Target, the bacterial ATP-dependent Clp protease adaptor ClpS: MPTQTQTRPEHRLGTGQDQPWMVILFNDDHHTFDAVITQVQKATGCSPAEAFHITYTAHTHGQAVAYVGSWAECEQVASVLREIALHVELEVAS
Starting binder, a nanobody (VHH): QVQLVESGGGLVQAGGSLRLSCAASGSISDDYIRGWYRQAPGKQRELVAAITALGFKFYADSVKGRFTLSRDNAKNTVYLQMNSLKPEDTAVYYCNVERRRNYWGQGTQVTVSS

Here is the predicted structure of the unmutated complex.
């Protein structure tokens, strides 16, 4: 049996390039810093220091890039972040 | 309301150590970042180290491995142990409590002579 191919988003027509996706984490006043840091680590597998930096950036600048990768990776990261109702959006990195 | 009192600054030789203290008066919520910033003459204020309520810590790359942030909850105080000091560490050091509103101390001078 051929291997099951994971579905990927198609390249945008006219660019000629595969572009990575980003997960954008937005600040909110409903979660503690520790809750967000813990969830970012769970979602991305990053170090505690990296998770602190992402969380602090969202706090100080209103948003932060939490992850950069394939569409499938970003969807998985976003799903985990949304488990505690964090506000995230996916964007194509240009 | 939170009031912050810094102490422990001074003049020290390169390679030496200092410990800064930041005592907080008033009630601090369980959702905060306590940290230390520094500002050298002609430079922008930069975050040096910070700690969350559960103890997640951050250190700027320029101080990592040399500075240690710790906390004594019974005294409502954070400490910045600064080892292996360099002339580049010369600055006014400010402690801070961050949530929605920032509370700042008055600053303490640290001068590292070569």
């Amino acid at each position: 049996m051929p291997t099951q191919t994971q579905t990927r988003p198609e390249h945008r027509l006219g660019t000629g390039q595969d572009q990575p996706w980003m997960v954008i984490l937005f600040n909110d006043d409903h979660h503690t810093f520790d809750a967000v840091i813990t969830q970012v680590q769970k979602a991305t597998g990053c170090s505690p220091a990296e998770a602190f930096h992402i969380t602090y950036t969202a706090h100080t600048h209103g948003q932060a890039v939490a992850y950069v990768g394939s569409w499938a990776e970003c969807e998985q990261v976003a799903s985990v972040l949304r488990e505690i109702a964090l506000h995230v959006e996916l964007e194509v990195a240009s | 309301q939170v009031q912050l009192v810094e102490s422990g600054g001074g003049l020290v030789q390169a390679g030496g150590s200092l410990r800064l203290s930041c005592a907080a008066s008033g009630s601090i919520s369980d959702d905060y970042i306590r940290g230390w910033y520094r500002q050298a003459p002609g430079k922008q204020r930069e975050l040096v180290a910070a700690i969350t309520a559960l103890g997640f810590k951050f250190y700027a790359d320029s101080v990592k491995g040399r500075f240690t942030l710790s906390r004594d909850n019974a005294k409502n105080t954070v400490y910045l142990q600064m080892n292996s000091l360099k002339p580049e560490d010369t600055a006014v050091y400010y402690c801070n409590v961050e949530r929605r509103r920032n509370y700042w101390g008055q600053g303490t001078q640290v001068t590292v002579s070569s």

Residues are numbered sequentially along each chain as shown. ClpS hands certain substrates to the Clp protease for degradation. The target site is mostly helical: Phe33, Asp34, Ile37, Thr38, Gln41, Pro48, Ala49, Phe52, His53, Tyr56 and His59 lie in helices, with His31 and Thr32 in a neighbouring loop. It combines a greasy, aromatic surface with an acid at Asp34 and polar groups at Tyr56 and His59.

In the starting design, binder Ile33 (CDR1) packs against target Phe33, Phe52 and Tyr56. CDR2 covers the region around target Asp34 and Phe52, with binder Phe56 reaching Ile37 and Pro48. Binder Glu98 (CDR3) meets target Tyr56, and framework residues Tyr37 and Leu47 touch the same tyrosine. Both the structures and the changes in binding described here are computed by a model, not measured.

The first mutant is D31N/L54G, with one replacement in CDR1 and one in CDR2. Predicted binding is stronger, and both replacements are carried forward. Asp31 packs on target Thr32 and Phe33 and its side chain hydrogen-bonds to the backbone of Phe33; Asn31 keeps all of this. Leu54 packs on target Asp34 and hydrogen-bonds to it through its own backbone; Gly54 keeps only the hydrogen bond. Nearby, binder Leu47 and Phe56 gain contact with target Phe52, while Ile33 loses Tyr56. Removing a negative charge close to target Asp34 may help, but the pair does not show which replacement matters.

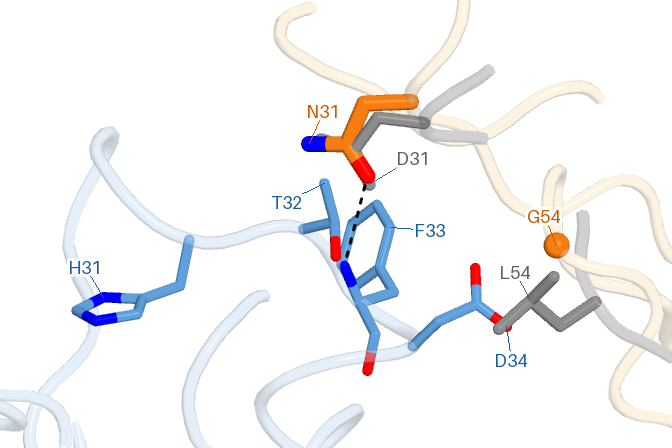
Close-up of D31N/L54G, with the old side chains in gray, the new ones in orange and target residues His31, Thr32, Phe33 and Asp34 in blue. Dashes in these pictures mark polar contacts in a single prediction; a bond that most other predictions lack is treated as absent in the text.

Next comes T52K/E98Q, in CDR2 and CDR3. Predicted binding is far weaker, so the running best is unchanged. There, Thr52 packs on and hydrogen-bonds to target Asp34, while Glu98 packs on Tyr56 and His59 and hydrogen-bonds to His59. With the mutant, the model finds no placement it can trust, so neither new side chain has contacts to compare. Lysine has the charge to suit Asp34, so its greater length may be the problem; glutamine also gives up the negative charge beside His59. The two effects cannot be separated.

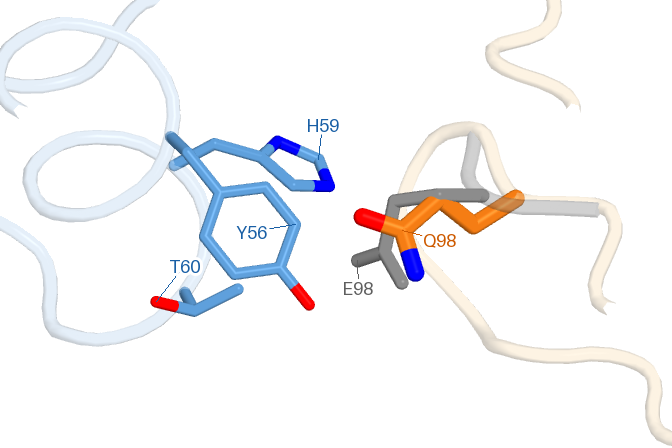
Close-up of E98Q laid onto the earlier design's pose, with target residues Tyr56, His59 and Thr60.

The same two positions change again in T52S/E98D. Predicted affinity increases, and the mutant becomes the running best. Ser52 keeps the hydrogen bond to target Asp34 but loses the packing that Thr52 had. Asp98 still packs on Tyr56 and His59, and now hydrogen-bonds to both, where Glu98 bonded only to His59. Binder Ile33 and Leu47 also regain contact with Tyr56. The shorter acid may suit this polar corner better, though the serine came with it and its share is unknown.

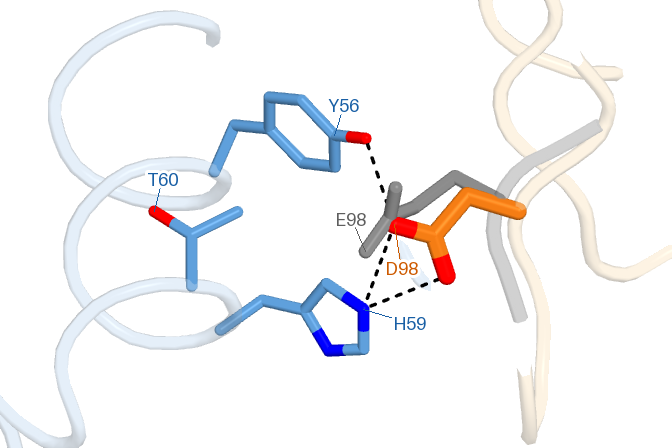
Close-up of E98D, with target residues Tyr56, His59 and Thr60.

I33G/F56Y pairs a CDR1 replacement with one in CDR2. It is predicted to weaken binding greatly, and neither replacement is kept. In the running best, Ile33 packs among target Phe33, Phe52 and Tyr56, and Phe56 packs on Asp34, Ile37, Pro48 and Phe52. The mutant gives no dependable interface to set against these contacts. Glycine has no side chain to fill the space between the aromatics, which probably costs contact, but the added tyrosine could also contribute.

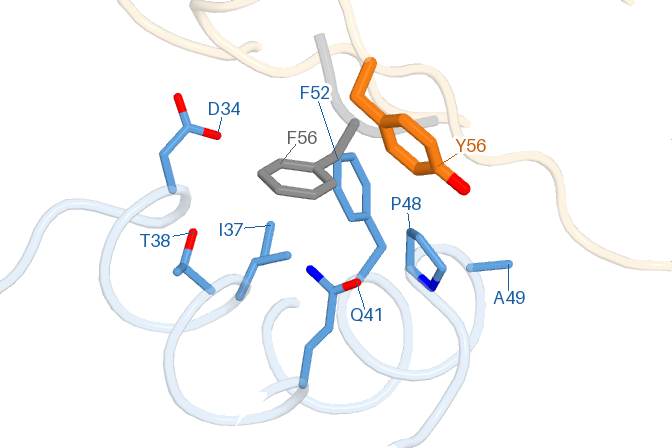
Close-up of F56Y, with target residues Asp34, Ile37, Thr38, Gln41, Pro48, Ala49 and Phe52.

I33M changes the same CDR1 position alone. Predicted binding is much weaker, and Ile33 stays. Its packing on target Phe33, Phe52 and Tyr56 has no reliable counterpart in the mutant, whose pose the model cannot settle. Methionine is also hydrophobic, so greasiness alone does not seem to be enough here; the longer, more flexible chain may fit less well than the compact isoleucine.

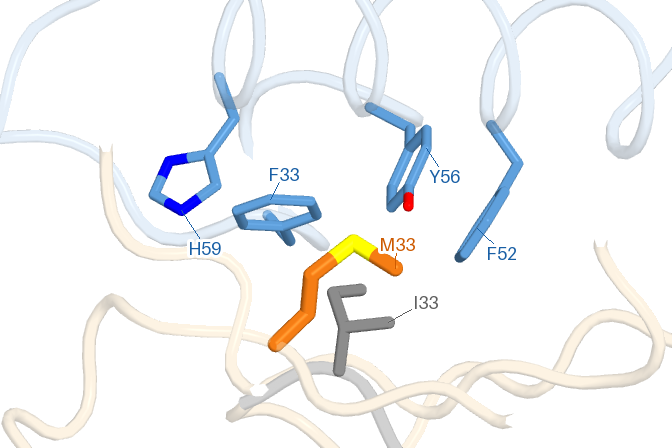
Close-up of I33M, with target residues Phe33, Phe52, Tyr56 and His59.

Y32K/S52D touches CDR1 and CDR2. Predicted affinity decreases sharply, and the running best stands. Tyr32 makes only a light contact with target Phe33, whereas Ser52 hydrogen-bonds to Asp34. Neither replacement can be given trustworthy contacts. Aspartate at 52 would put one negative charge in front of another, a likely source of repulsion, but Y32K changes at the same time and may share the blame.

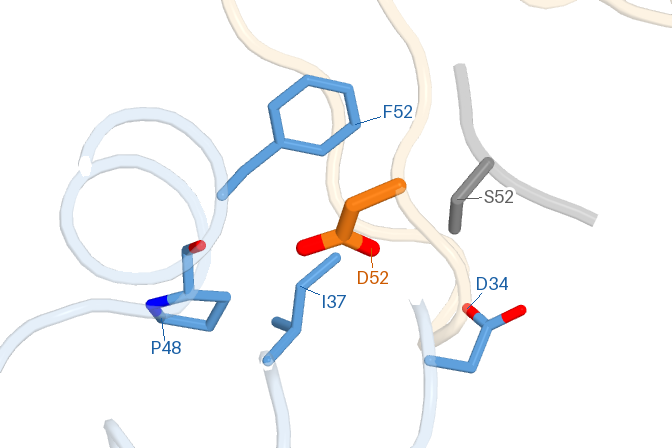
Close-up of S52D laid onto the earlier design's pose, with target residues Asp34, Ile37, Pro48 and Phe52.

I51L is a lone replacement in CDR2. Binding is predicted to be far weaker, and Ile51 remains. This residue only grazes target Phe52, and the mutant has no firmly predicted interface for comparison. So slight a contact does not explain so large a loss. Leucine matches isoleucine in size and greasiness but branches differently, so the shape of the side chain within the binder may matter.

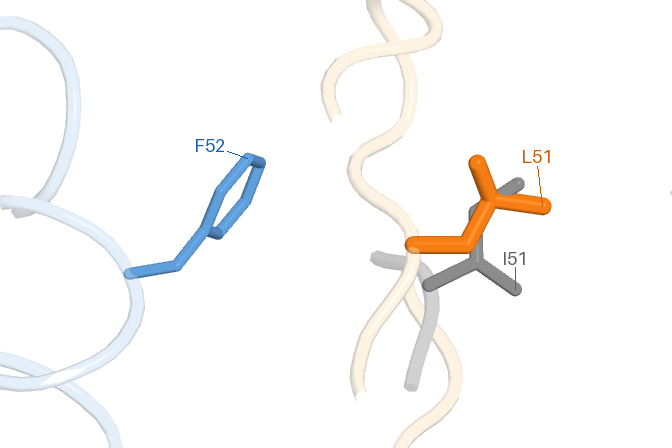
Close-up of I51L, with target residue Phe52.

Y32W/R99W places a tryptophan in CDR1 and another in CDR3. Predicted binding is greatly reduced, and both original residues stay. Tyr32 lightly touches target Phe33, and Arg99 lightly touches Phe33 and His59. The model cannot place the mutant with confidence. Tryptophan often suits aromatic surfaces, but two such bulky side chains near the same phenylalanine may be hard to accommodate. Which one does the harm is not shown.

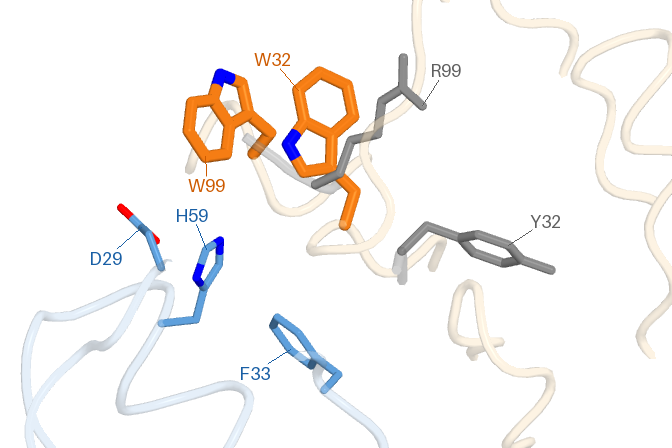
Close-up of R99W/Y32W, with target residues Asp29, Phe33 and His59.

F58Y/N96K combines a CDR2 replacement with one in CDR3. Predicted binding is improved, and both replacements join the running best. Tyr58 packs on target Phe52 and His53 just as Phe58 does, and Lys96 makes the same faint contact with Tyr56 as Asn96. The listed contacts therefore do not account for the gain. Tyrosine keeps the aromatic ring while adding a polar group near His53, which may help, but the lysine could equally be responsible.

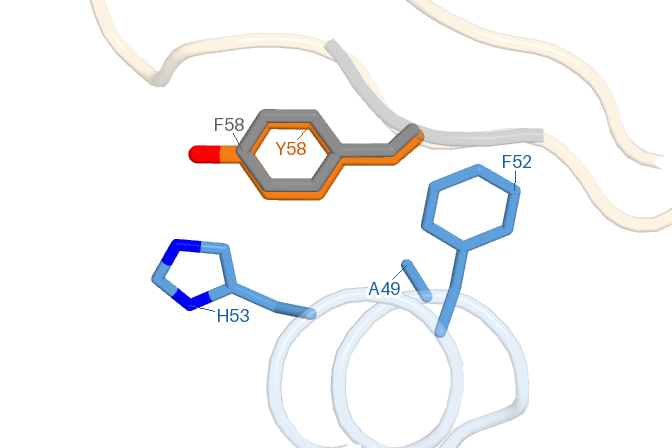
Close-up of F58Y, with target residues Ala49, Phe52 and His53.

I33F/G54Y returns to two positions already seen. It is predicted to weaken binding by a large margin, and neither replacement is adopted. Ile33 packs on target Phe33, Phe52 and Tyr56, while Gly54 hydrogen-bonds to Asp34 through its backbone. No contacts can be assigned to the mutant with assurance. Both new side chains are large aromatics, and crowding is a reasonable suspicion, though the pair does not tell which position suffers.

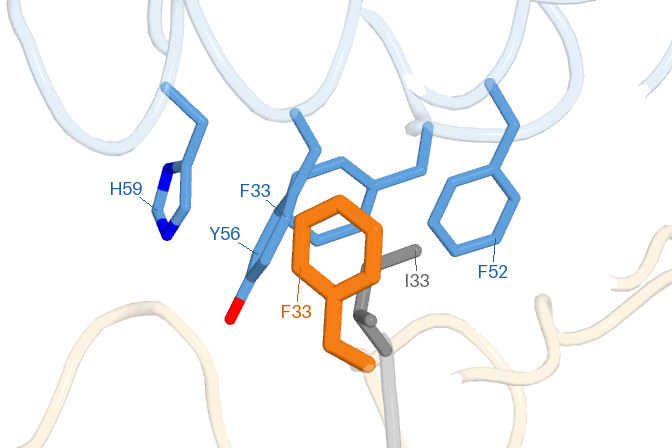
Close-up of I33F laid onto the earlier design's pose, with target residues Phe33, Phe52, Tyr56 and His59.

S52I tests a CDR2 position by itself. Predicted affinity drops severely, and Ser52 is retained. Its hydrogen bond to target Asp34 is the contact at stake, and the mutant has no reliable pose in which to look for a substitute. Isoleucine's side chain cannot hydrogen-bond, so it probably leaves the charged aspartate facing a greasy group.

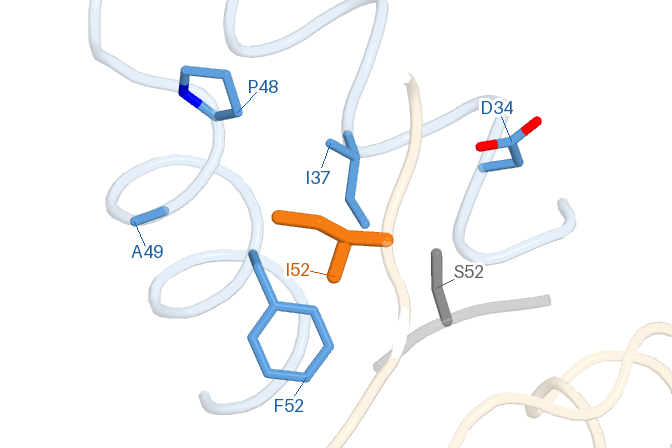
Close-up of S52I, with target residues Asp34, Ile37, Pro48, Ala49 and Phe52.

K57A/D98E alters CDR2 and CDR3. Predicted binding is weaker, though not drastically, and the running best keeps Lys57 and Asp98. Ala57 makes the same light contact with target Ala49 and Phe52 as the lysine. Glu98 still packs on and hydrogen-bonds to Tyr56 and His59, as Asp98 does. The contacts thus leave the loss unexplained. The longer acid may sit less comfortably, or the lost lysine charge may matter.

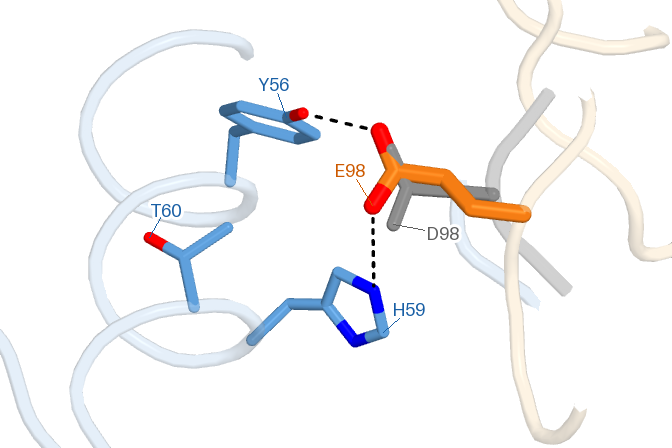
Close-up of D98E, with target residues Tyr56, His59 and Thr60.

A53N/F56Y makes both of its replacements in CDR2. Predicted binding is reduced, again without a collapse, and neither is carried forward. Asn53 stays as marginal to target Asp34 as Ala53. Tyr56 keeps the packing of Phe56 on Asp34, Ile37, Pro48 and Phe52, and adds hydrogen bonds to Thr38 and Gln41. More contacts do not bring stronger predicted binding here. Placing a polar hydroxyl in a largely greasy setting may carry a cost, but A53N may also contribute.

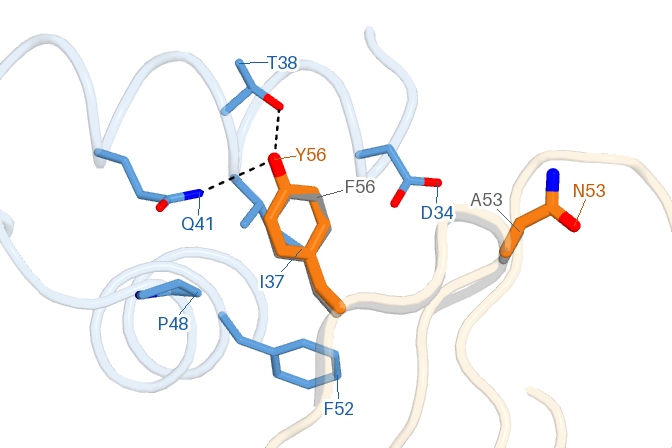
Close-up of F56Y/A53N, with target residues Asp34, Ile37, Thr38, Gln41, Pro48 and Phe52.

I28L is a single CDR1 replacement. It is predicted to strengthen binding, and Leu28 enters the running best. Neither Ile28 nor Leu28 holds a steady contact with the target, so the interface offers no direct explanation. Any benefit is presumably indirect, perhaps through how the loop packs within the binder.

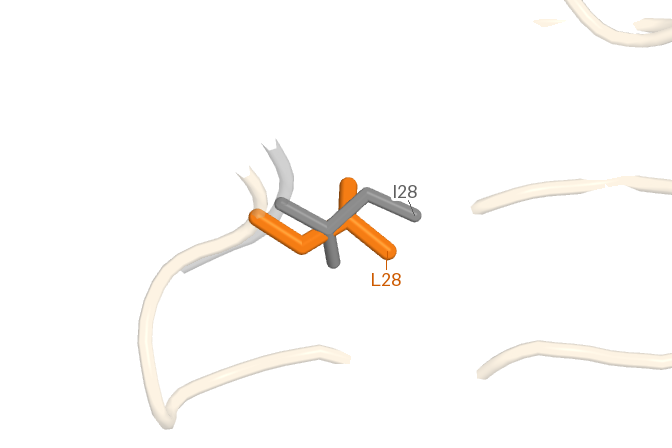
Close-up of I28L, where no target residue is close enough to be drawn.

I51V/S52R replaces two neighbours in CDR2. Predicted binding is far weaker, and the running best does not change. Ile51 only brushes target Phe52, while Ser52 hydrogen-bonds to Asp34; the mutant yields no interface solid enough to compare. Arginine's positive charge should attract Asp34, so its bulk is the likelier difficulty, though the valine could also do harm.

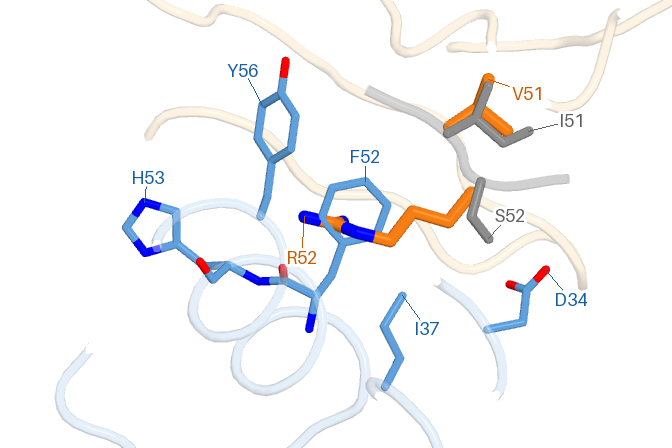
Close-up of S52R/I51V laid onto the earlier design's pose, with target residues Asp34, Ile37, Phe52, His53 and Tyr56.

S52K/F56V changes two CDR2 contact residues. Predicted affinity falls steeply, and both Ser52 and Phe56 are kept. Ser52 supplies the hydrogen bond to target Asp34, and Phe56 packs on Asp34, Ile37, Pro48 and Phe52. The model offers no believable pose for the mutant. Lysine is much larger than serine, and valine is smaller than phenylalanine and lacks its ring, so either could plausibly disturb the fit.

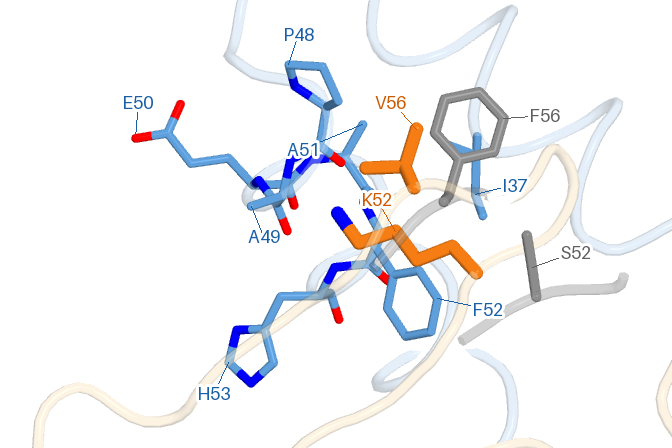
Close-up of F56V/S52K laid onto the earlier design's pose, with target residues Ile37, Pro48, Ala49, Glu50, Ala51, Phe52 and His53.

The overall best is therefore the I28L mutant, which also carries D31N, L54G, T52S, E98D, F58Y and N96K. Its predicted binding is far stronger than that of the starting design, and the model is confident of its interface.

Final design: QVQLVESGGGLVQAGGSLRLSCAASGSLSDNYIRGWYRQAPGKQRELVAAISAGGFKYYADSVKGRFTLSRDNAKNTVYLQMNSLKPEDTAVYYCKVDRRRNYWGQGTQVTVSS

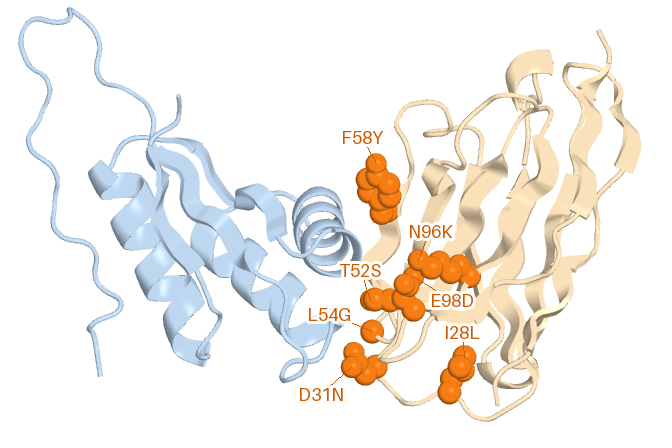
The whole final complex, with the target in pale blue, the binder in pale orange and the side chains that differ from the start as orange spheres.

What the predictions favor against this target is a compact greasy centre framed by well-placed polar groups. At binder position 33, isoleucine sits among target Phe33, Phe52 and Tyr56. Methionine alone is predicted to be much worse, and glycine and phenylalanine fare badly in pairs, so both size and shape seem to count. Position 56 favors phenylalanine, which covers Ile37, Pro48 and Phe52; tyrosine and valine bring no gain, though each was tried only alongside another replacement.

Facing target Asp34, position 52 favors a small side chain with a hydroxyl. Threonine serves in the start and serine in the final design, while isoleucine alone is strongly disfavored. Lysine, arginine and aspartate also do poorly, always in company, which suggests that a positive charge does not make up for bulk. Glycine at 54 keeps its backbone hydrogen bond to Asp34, and asparagine at 31 holds the backbone of Phe33, but their separate contributions are unknown.

At position 98, a short acid hydrogen-bonds to target Tyr56 and His59. Glutamate and glutamine look less favorable, though neither was tested alone. An aromatic residue at 58, here tyrosine, packs on Phe52 and His53. Some positions matter beyond their contacts: Ile51 is best left alone, since even leucine is predicted to be costly, while Leu28 helps without steady contact. The predictions advise against bulk at 52, changes to Ile33, and counting an extra hydrogen bond as a sure gain.